Shaping a nanobody against an Apple domain

An exposed strand poses a mixed chemical problem: its backbone needs polar partners, while its hydrophobic side chains need to be covered without stranding the charges beside them. The site studied here, on an Apple domain-containing protein from unclassified Leptolyngbyaceae, was of this kind, and the binder was a nanobody. Every structure and binding effect described below was predicted by computation, not measured.

Target sequence: MAILSFSLLATANPSFVIEFRTDRAGMDYNRFTVNSMEECLNACQRDSQCQAFTYVSPGYQPPDLNNQSPICWLKDGVPSAARRTGMISGVRQ

Starting nanobody: QVQLQESGGGLVQAGGSLRLSCAASGSISSFDAMGWYRQAPGKQREFVAISFEDLKHYAGSVKGRFTISRDNAKNTVYLQMNSLEPEDTAVYYCNVQKGLKNYWGQGTQVTVSA

In silico complex, binder last:
Amino acid sequence: MAILSFSLLATANPSFVIEFRTDRAGMDYNRFTVNSMEECLNACQRDSQCQAFTYVSPGYQPPDLNNQSPICWLKDGVPSAARRTGMISGVRQ
Amino acid sequence: QVQLQESGGGLVQAGGSLRLSCAASGSISSFDAMGWYRQAPGKQREFVAISFEDLKHYAGSVKGRFTISRDNAKNTVYLQMNSLEPEDTAVYYCNVQKGLKNYWGQGTQVTVSA
Repeated sequence: MAILSFSLLATANPSFVIEFRTDRAGMDYNRFTVNSMEECLNACQRDSQCQAFTYVSPGYQPPDLNNQSPICWLKDGVPSAARRTGMISGVRQ
Repeated sequence: QVQLQESGGGLVQAGGSLRLSCAASGSISSFDAMGWYRQAPGKQREFVAISFEDLKHYAGSVKGRFTISRDNAKNTVYLQMNSLEPEDTAVYYCNVQKGLKNYWGQGTQVTVSA
């Protein structure tokens, strides 16, 4: 039982709703390259301050659209949604 | 606007297989993404598998065991679940996305006995 609270918190983490072709610009507190949308989701899930993420496919990061690897943006709030090709957002429930 | 009907859930022994189906009806005839989430007892709902255009995304815990597919003529998404484990026990929810909106089914129970 000594680790019960930690185990319960880890296994009970909120799920994310995945939003295809969607940007949620702003409220960023971190960014880094990833290999998949799942890596971005997992990074947000493991960080308690993260309330949303936006995953940007290779070639879709504004303004120059030249990122070779996907970029993960972690957000400490939930910005407004906007339709955007090449982006996947997720919102903690 | 959209009604989602899940089917194919049930009780199965560990190692077994099930195939879930979700048929969409209503005023929307095509969707950007169709997929599945699940909610196990005492846990939050989590993403399982989503089909978006020609791409398929899977949660790490099901990759290699579950396969998502769509029949766009029937507006139906399927989840073939193989090598089922007790940890796969959950209510499985169909989800579809059109534009910025998400629509959810009512869920179908999958129970995997040891």

Residues are numbered sequentially along each chain, not by an antibody scheme. The target's strand presented Val17, Ile18, Glu19 and Phe20, and was flanked by loops bearing Arg21 and Arg83 and a helix bearing Met37 and Glu38. At the start, the nanobody's Tyr37 and Gln97 hydrogen-bonded to the strand's backbone, while its Ala33, Ile50, Phe52 and His57 gathered around target Phe20. Each round applied mutations to the incumbent, the best nanobody so far, and was judged against it.

1. Mutating Phe52 to Asn in CDR2 improved predicted binding, and the variant became the incumbent. The phenylalanine had rested against target Phe20 and Arg21; asparagine touched only Phe20. Binder Glu53 lost its salt bridge to Arg21, but binder Phe47 reached target Ile18 and Gln97 gained a hydrogen bond to target Thr22. A smaller side chain may have let the surrounding surface settle against the strand.

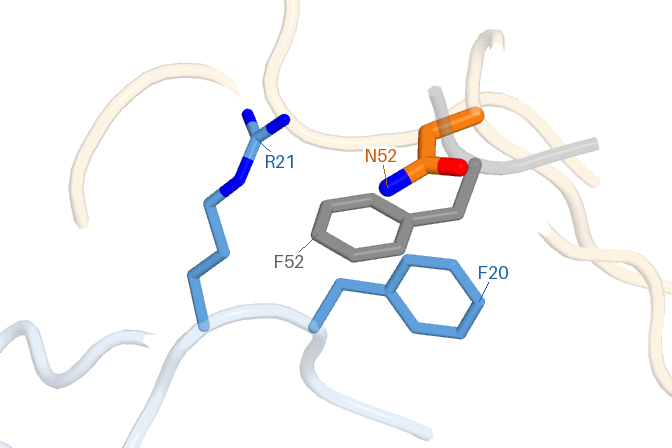
Phe52 to Asn beside target Phe20 and Arg21, with the old side chain gray, the new one orange and target residues blue. In every panel, a dashed line is a polar contact in that particular model; the text goes by what most predictions agree on, which may be fewer bonds.

2. The combination of Asp32 to Tyr, Ala33 to Gly and Leu100 to Ile underperformed in silico and was discarded. Tyr32 exchanged salt bridges with target Arg21 and Arg83 for packing on both and on Phe20, plus a hydrogen bond to Arg83. Gly33 largely withdrew from Phe20, Ile100 kept leucine's partners, and binder Phe47 left target Ile18. No single mutation could be blamed.

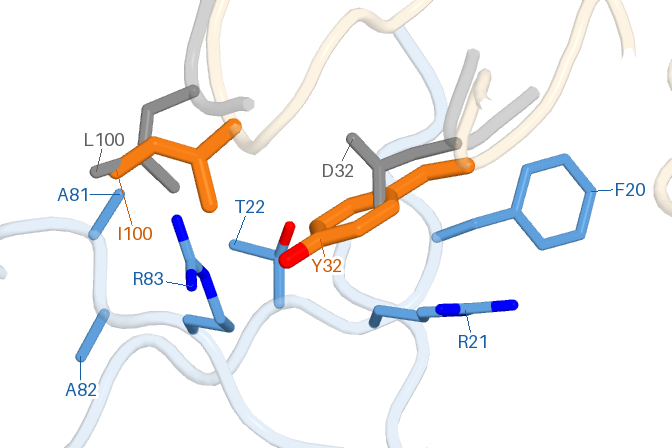
Leu100 to Ile and Asp32 to Tyr with target Phe20, Arg21, Thr22, Ala81, Ala82 and Arg83.

3. With Asn52 to Phe, His57 to Leu and Asn102 to Glu, the nanobody was predicted to bind far worse. Asn52 had contacted target Phe20, and His57 target Phe20, Met37 and Ile88, whereas Asn102 only grazed target Val17. The variant yielded no reliable binding geometry, so contacts could not explain the loss, although it did undo the favorable mutation of round 1.

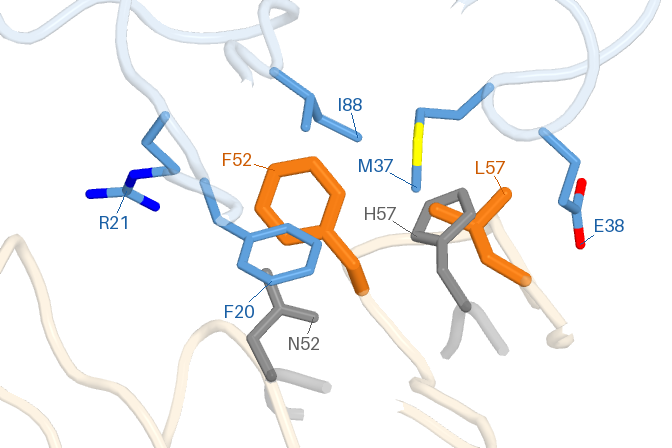
His57 to Leu and Asn52 to Phe with target Phe20, Arg21, Met37, Glu38 and Ile88.

4. Pairing Asp32 to Tyr with Ile50 to Val reduced predicted binding. The nanobody shifted: Tyr32 found no lasting partner in place of the salt bridges, and Val50 retained target Phe20 but not Ile18. Binder Tyr37 also lost its hydrogen bond to the Ile18 backbone. New framework contacts elsewhere apparently did not compensate for the looser hold on the strand.

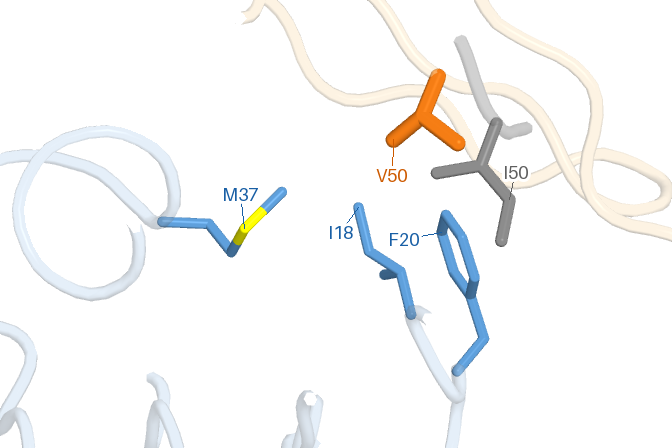
Ile50 to Val near target Ile18, Phe20 and Met37.

5. A variant carrying Ala33 to Gly, Ile50 to Val and Asn102 to Leu outperformed the incumbent in silico and replaced it. This time Val50 kept both target Ile18 and Phe20. Gly33 scarcely met Phe20, Leu102 brushed target Val17 and Ile18, and binder Leu100 additionally reached target Ala82. Less bulk around Phe20 may have permitted closer seating, but the credit belonged to the set.

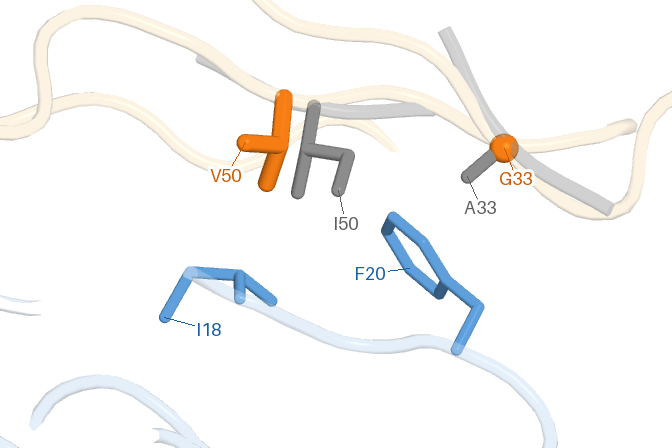
Ile50 to Val and Ala33 to Gly beside target Ile18 and Phe20.

6. Together, Ser51 to Thr, Tyr58 to Trp and Leu102 to Val were computed to be unfavorable. Position 51 stayed marginal to target Phe20, Trp58 made a backbone hydrogen bond to target Glu38, and the shorter Val102 lost leucine's faint contact with target Ile18. These small peripheral changes gave no clear account of the decline.

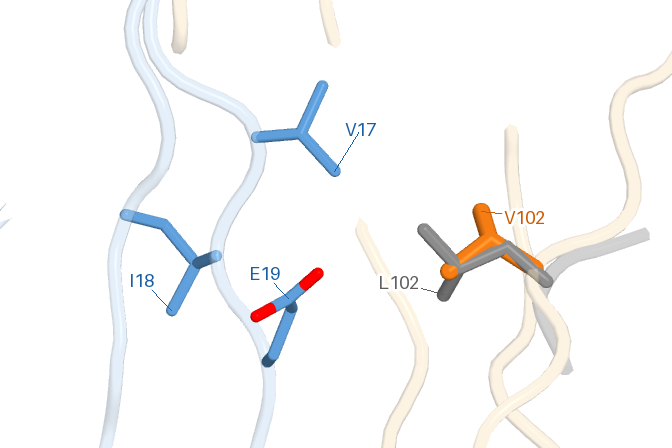
Leu102 to Val alongside target Val17, Ile18 and Glu19.

7. The reversions Gly33 to Ala, Asn52 to Phe and Leu102 to Asn sharply reduced predicted binding. Ala33 again pressed on target Phe20 and Phe52 on Phe20 and Arg21, while position 102 remained marginal. However, the nanobody moved, separating its Val50 from target Ile18 and its Gln97 from target Thr22. As in round 1, added bulk here seemed to cost contacts elsewhere.

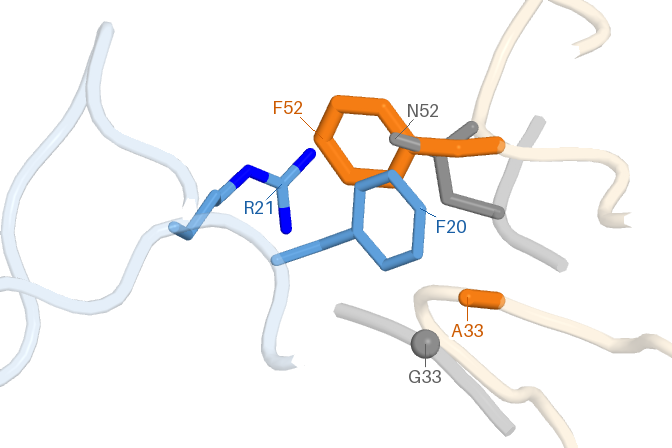
Asn52 to Phe and Gly33 to Ala with target Phe20 and Arg21.

8. Gly99 to Arg in CDR3 left predicted binding essentially unchanged, and the incumbent stood. Glycine had hardly touched target Arg83, whereas arginine lay against it. The extra packing may have been offset by repulsion between the positive charges.

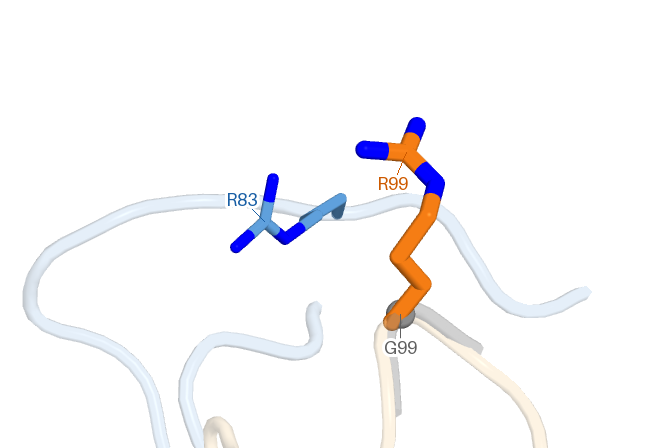
Gly99 to Arg next to target Arg83.

9. Leu100 to Ile, made alone, was computed to be about neutral and was not retained. Both isomers covered target Ala81, Ala82 and Arg83, suggesting that this patch accepted either branching pattern in an aliphatic side chain of this size.

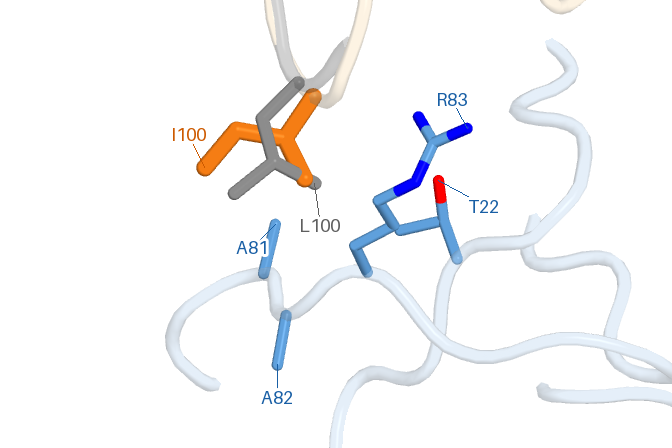
Leu100 to Ile with target Thr22, Ala81, Ala82 and Arg83.

10. When Asp32 to Tyr was combined with His57 to Leu, the nanobody was predicted to bind better and became the incumbent. Tyr32 gave up the salt bridges to target Arg21 and Arg83 and lay on Phe20 and Arg21. Leu57 kept target Met37 and Glu38 but lost histidine's Phe20 contact and hydrogen bond to Glu38. That carboxylate now paired with binder Lys63, and binder Leu100 reached target Thr22. Both mutations had appeared in poorer variants, so their value probably depended on the accompanying residues.

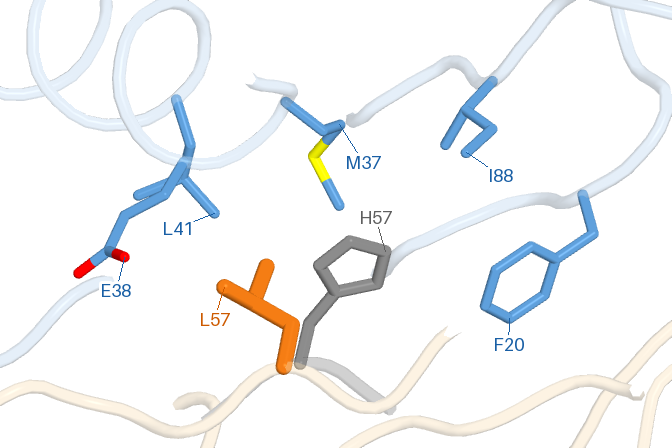
His57 to Leu among target Phe20, Met37, Glu38, Leu41 and Ile88.

11. Predicted binding fell with Leu55 to Asp in CDR2. Leucine had only skimmed target Phe20 and Ile88; aspartate contacted Phe20 and formed a salt bridge with target Arg21, but in a different docking arrangement. The ion pair apparently did not repay leaving the previous fit.

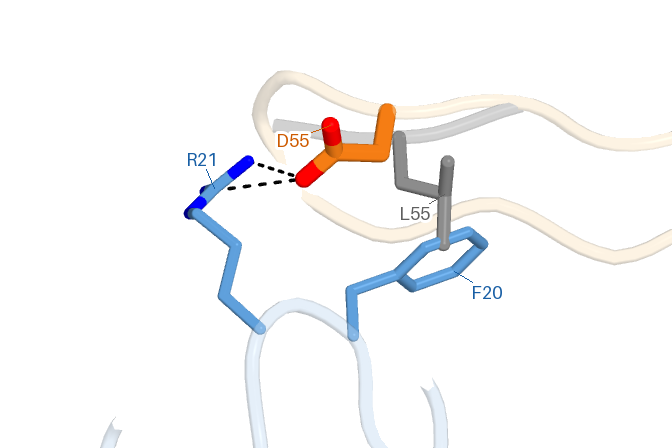
Leu55 to Asp with target Phe20 and Arg21, the old binder superimposed on the new pose.

12. The double mutation Leu57 to Asn and Tyr58 to Asn underperformed in silico. Asn57 kept target Met37 and Glu38 and added a hydrogen bond to the latter, while position 58 remained barely engaged. A polar amide may have been a poorer neighbor for methionine, though losing the tyrosine could also have mattered.

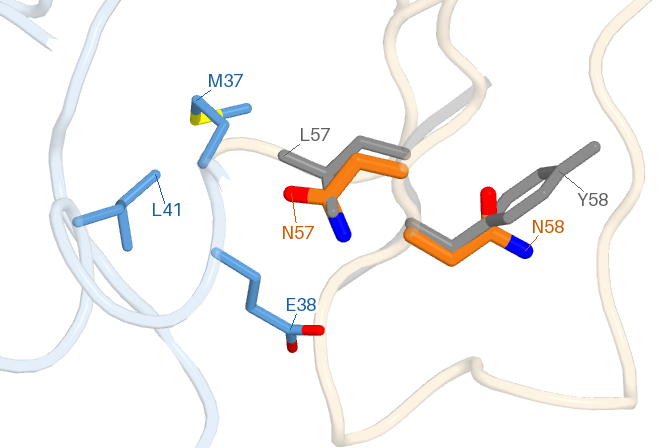
Leu57 to Asn and Tyr58 to Asn near target Met37, Glu38 and Leu41.

13. Tyr32 to Asn with Leu57 to Phe was predicted to bind worse. Asn32 kept tyrosine's partners and hydrogen-bonded to target Arg21 and the Phe20 backbone, and Phe57 extended to target Phe20 and Ile88. Yet binder Lys63 lost its salt bridge to target Glu38, and binder Phe47 its packing on target Pro14. The local gains seem to have come at the framework's expense.

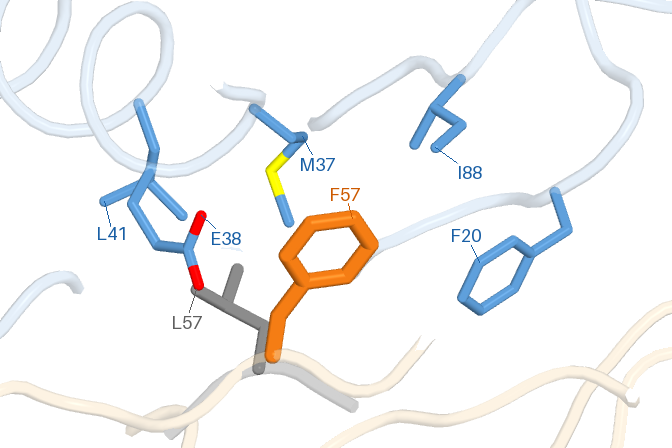
Leu57 to Phe among target Phe20, Met37, Glu38, Leu41 and Ile88.

14. Leu57 to Tyr and Leu102 to Val together lowered predicted binding. Tyr57 likewise spread to target Phe20 and Ile88, and the salt bridge from binder Lys63 again disappeared, suggesting that rings at 57 interfered with it. Val102 lost steady contact with the strand, while binder Tyr32 gained a hydrogen bond to target Arg83.

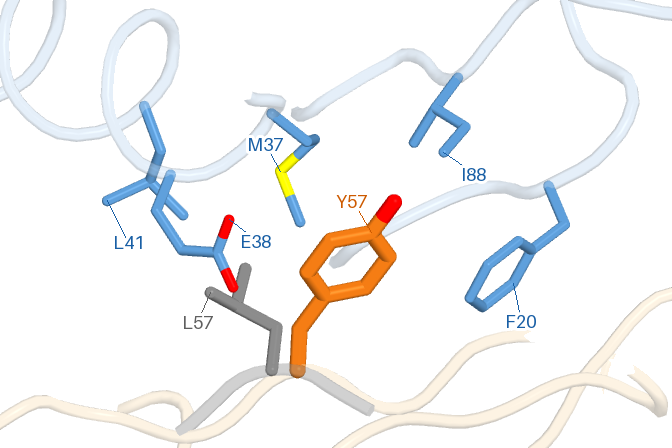
Leu57 to Tyr among target Phe20, Met37, Glu38, Leu41 and Ile88.

15. On its own, Leu100 to Phe was computed to be strongly unfavorable. Leucine had spanned target Thr22, Ala81, Ala82 and Arg83, but phenylalanine held only Ala82 and Arg83. Since isoleucine had been tolerated, the likely difficulty was fitting a larger, rigid ring into this patch.

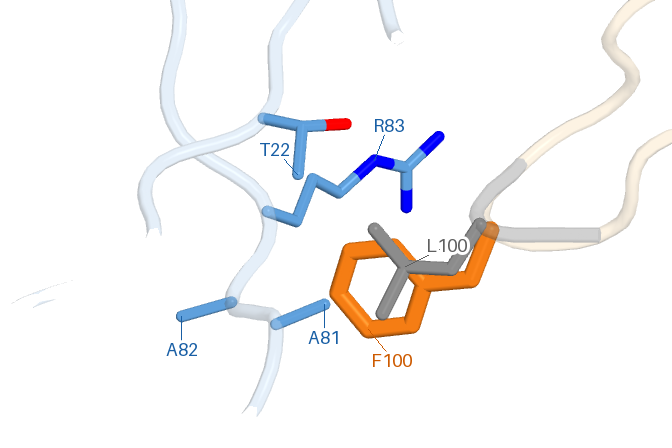
Leu100 to Phe with target Thr22, Ala81, Ala82 and Arg83.

16. Tyr32 to Gln combined with Leu100 to Ser greatly reduced predicted binding. Gln32 kept target Arg21 but released Phe20, and Ser100 made only a glancing contact with target Arg83. Binder Phe47 also left target Ile18. Both mutations removed hydrophobic cover, a plausible shared cause.

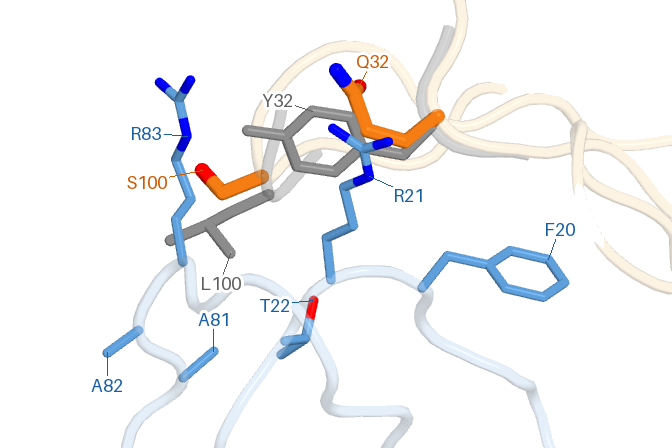
Leu100 to Ser and Tyr32 to Gln with target Phe20, Arg21, Thr22, Ala81, Ala82 and Arg83.

17. The set Val50 to Met, Asn52 to Tyr and Leu100 to Arg underperformed by a wide margin in silico. The nanobody docked differently. Met50 still met target Ile18 and Phe20, and Tyr52 met Phe20, but Arg100 abandoned leucine's patch and lay near the like-charged target Arg24. Crowding, repulsion and lost packing could each have contributed.

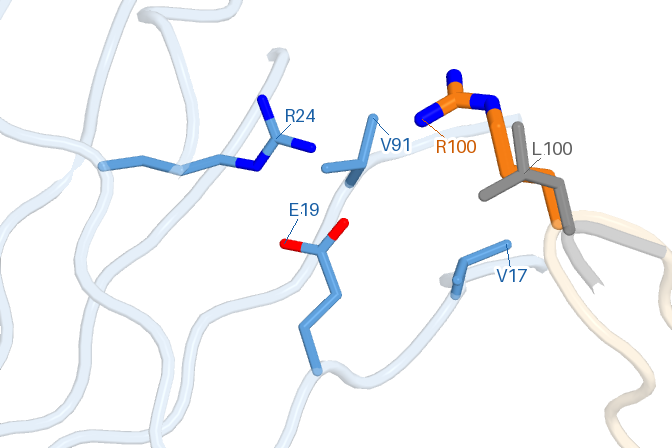
Leu100 to Arg with target Val17, Glu19, Arg24 and Val91, the old binder superimposed on the new pose.

18. A nanobody with Tyr32 to Asn and Leu100 to Phe was predicted to bind much worse. Asn32 now only grazed target Phe20 and Arg21, without the hydrogen bonds of round 13. Phe100 contacted target Ala81, Ala82 and Arg83 but again missed Thr22; judging by round 15, it could have accounted for much of the loss.

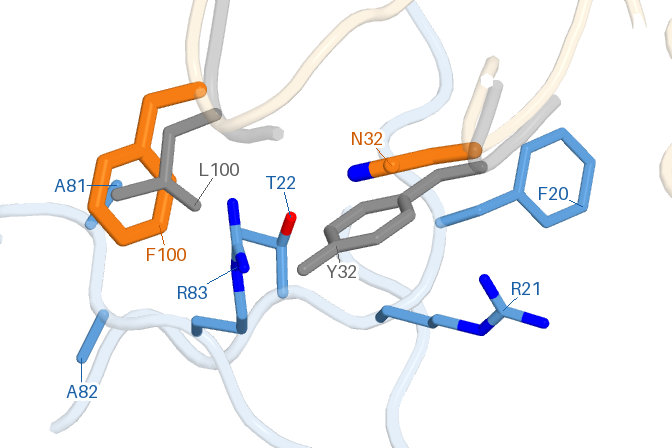
Leu100 to Phe and Tyr32 to Asn with target Phe20, Arg21, Thr22, Ala81, Ala82 and Arg83.

19. Predicted binding dropped steeply with Ser51 to Phe, Asn52 to Ile and Gly99 to Gln. Their own contacts changed little: Ile52 still met target Phe20, and positions 51 and 99 stayed peripheral. Binder Phe47, however, lost target Pro14, Ile18 and Leu41, suggesting that added bulk in the loops had displaced the framework.

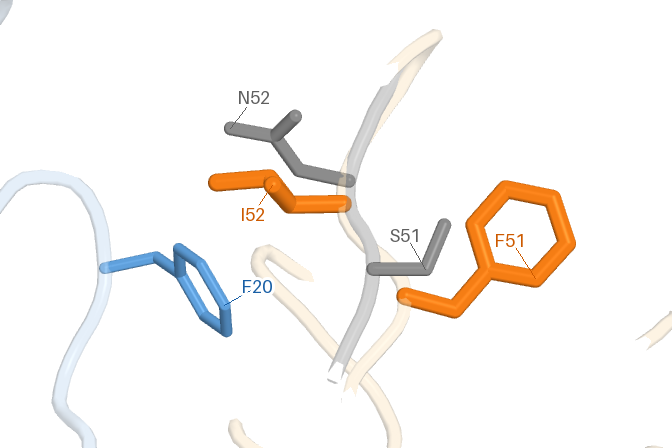
Asn52 to Ile and Ser51 to Phe beside target Phe20.

The best design overall was the incumbent from round 10, carrying Asp32 to Tyr, Ala33 to Gly, Ile50 to Val, Phe52 to Asn, His57 to Leu and Asn102 to Leu. It was predicted to bind far better than the starting nanobody, and its interface was modelled with confidence.

Final nanobody: QVQLQESGGGLVQAGGSLRLSCAASGSISSFYGMGWYRQAPGKQREFVAVSNEDLKLYAGSVKGRFTISRDNAKNTVYLQMNSLEPEDTAVYYCNVQKGLKLYWGQGTQVTVSA

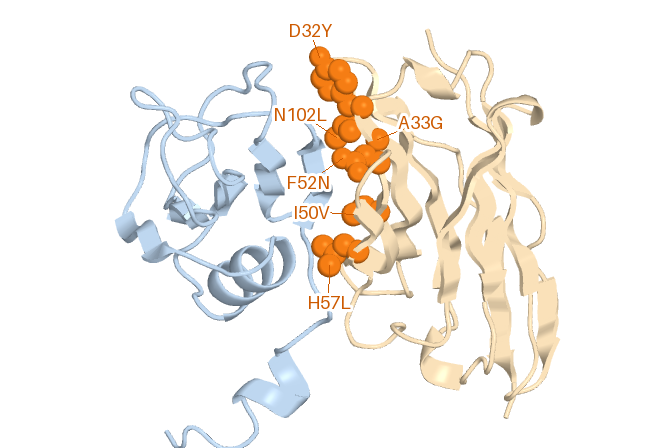
The final complex, with the target pale blue, the binder pale orange and side chains that differ from the start as orange spheres.

The predictions favored a binder that held the target's strand by both backbone and side chains. Binder Tyr37 and Gln97 supplied hydrogen bonds to the backbone, Trp104 covered target Val17, and Phe47 lay across target Pro14, Ile18 and Leu41; none of these was varied. Around target Phe20, compact residues were preferred: asparagine at 52, the only gain traced to a single mutation, and glycine at 33 and valine at 50 as part of a set. In that context, the predictions favored tyrosine at 32 over target Phe20 and Arg21, and leucine at 57 against target Met37, with binder Lys63 paired to target Glu38. Position 100 called for leucine or isoleucine against target Ala81 to Arg83. The choices to avoid were aspartate at 55, phenylalanine at 52 or 100 and, on the evidence of combined mutations, other bulky residues at 52, aromatic rings at 57 and polar or charged residues at 100. An extra hydrogen bond or salt bridge was no assurance of better predicted binding, particularly when the broader fit was disturbed.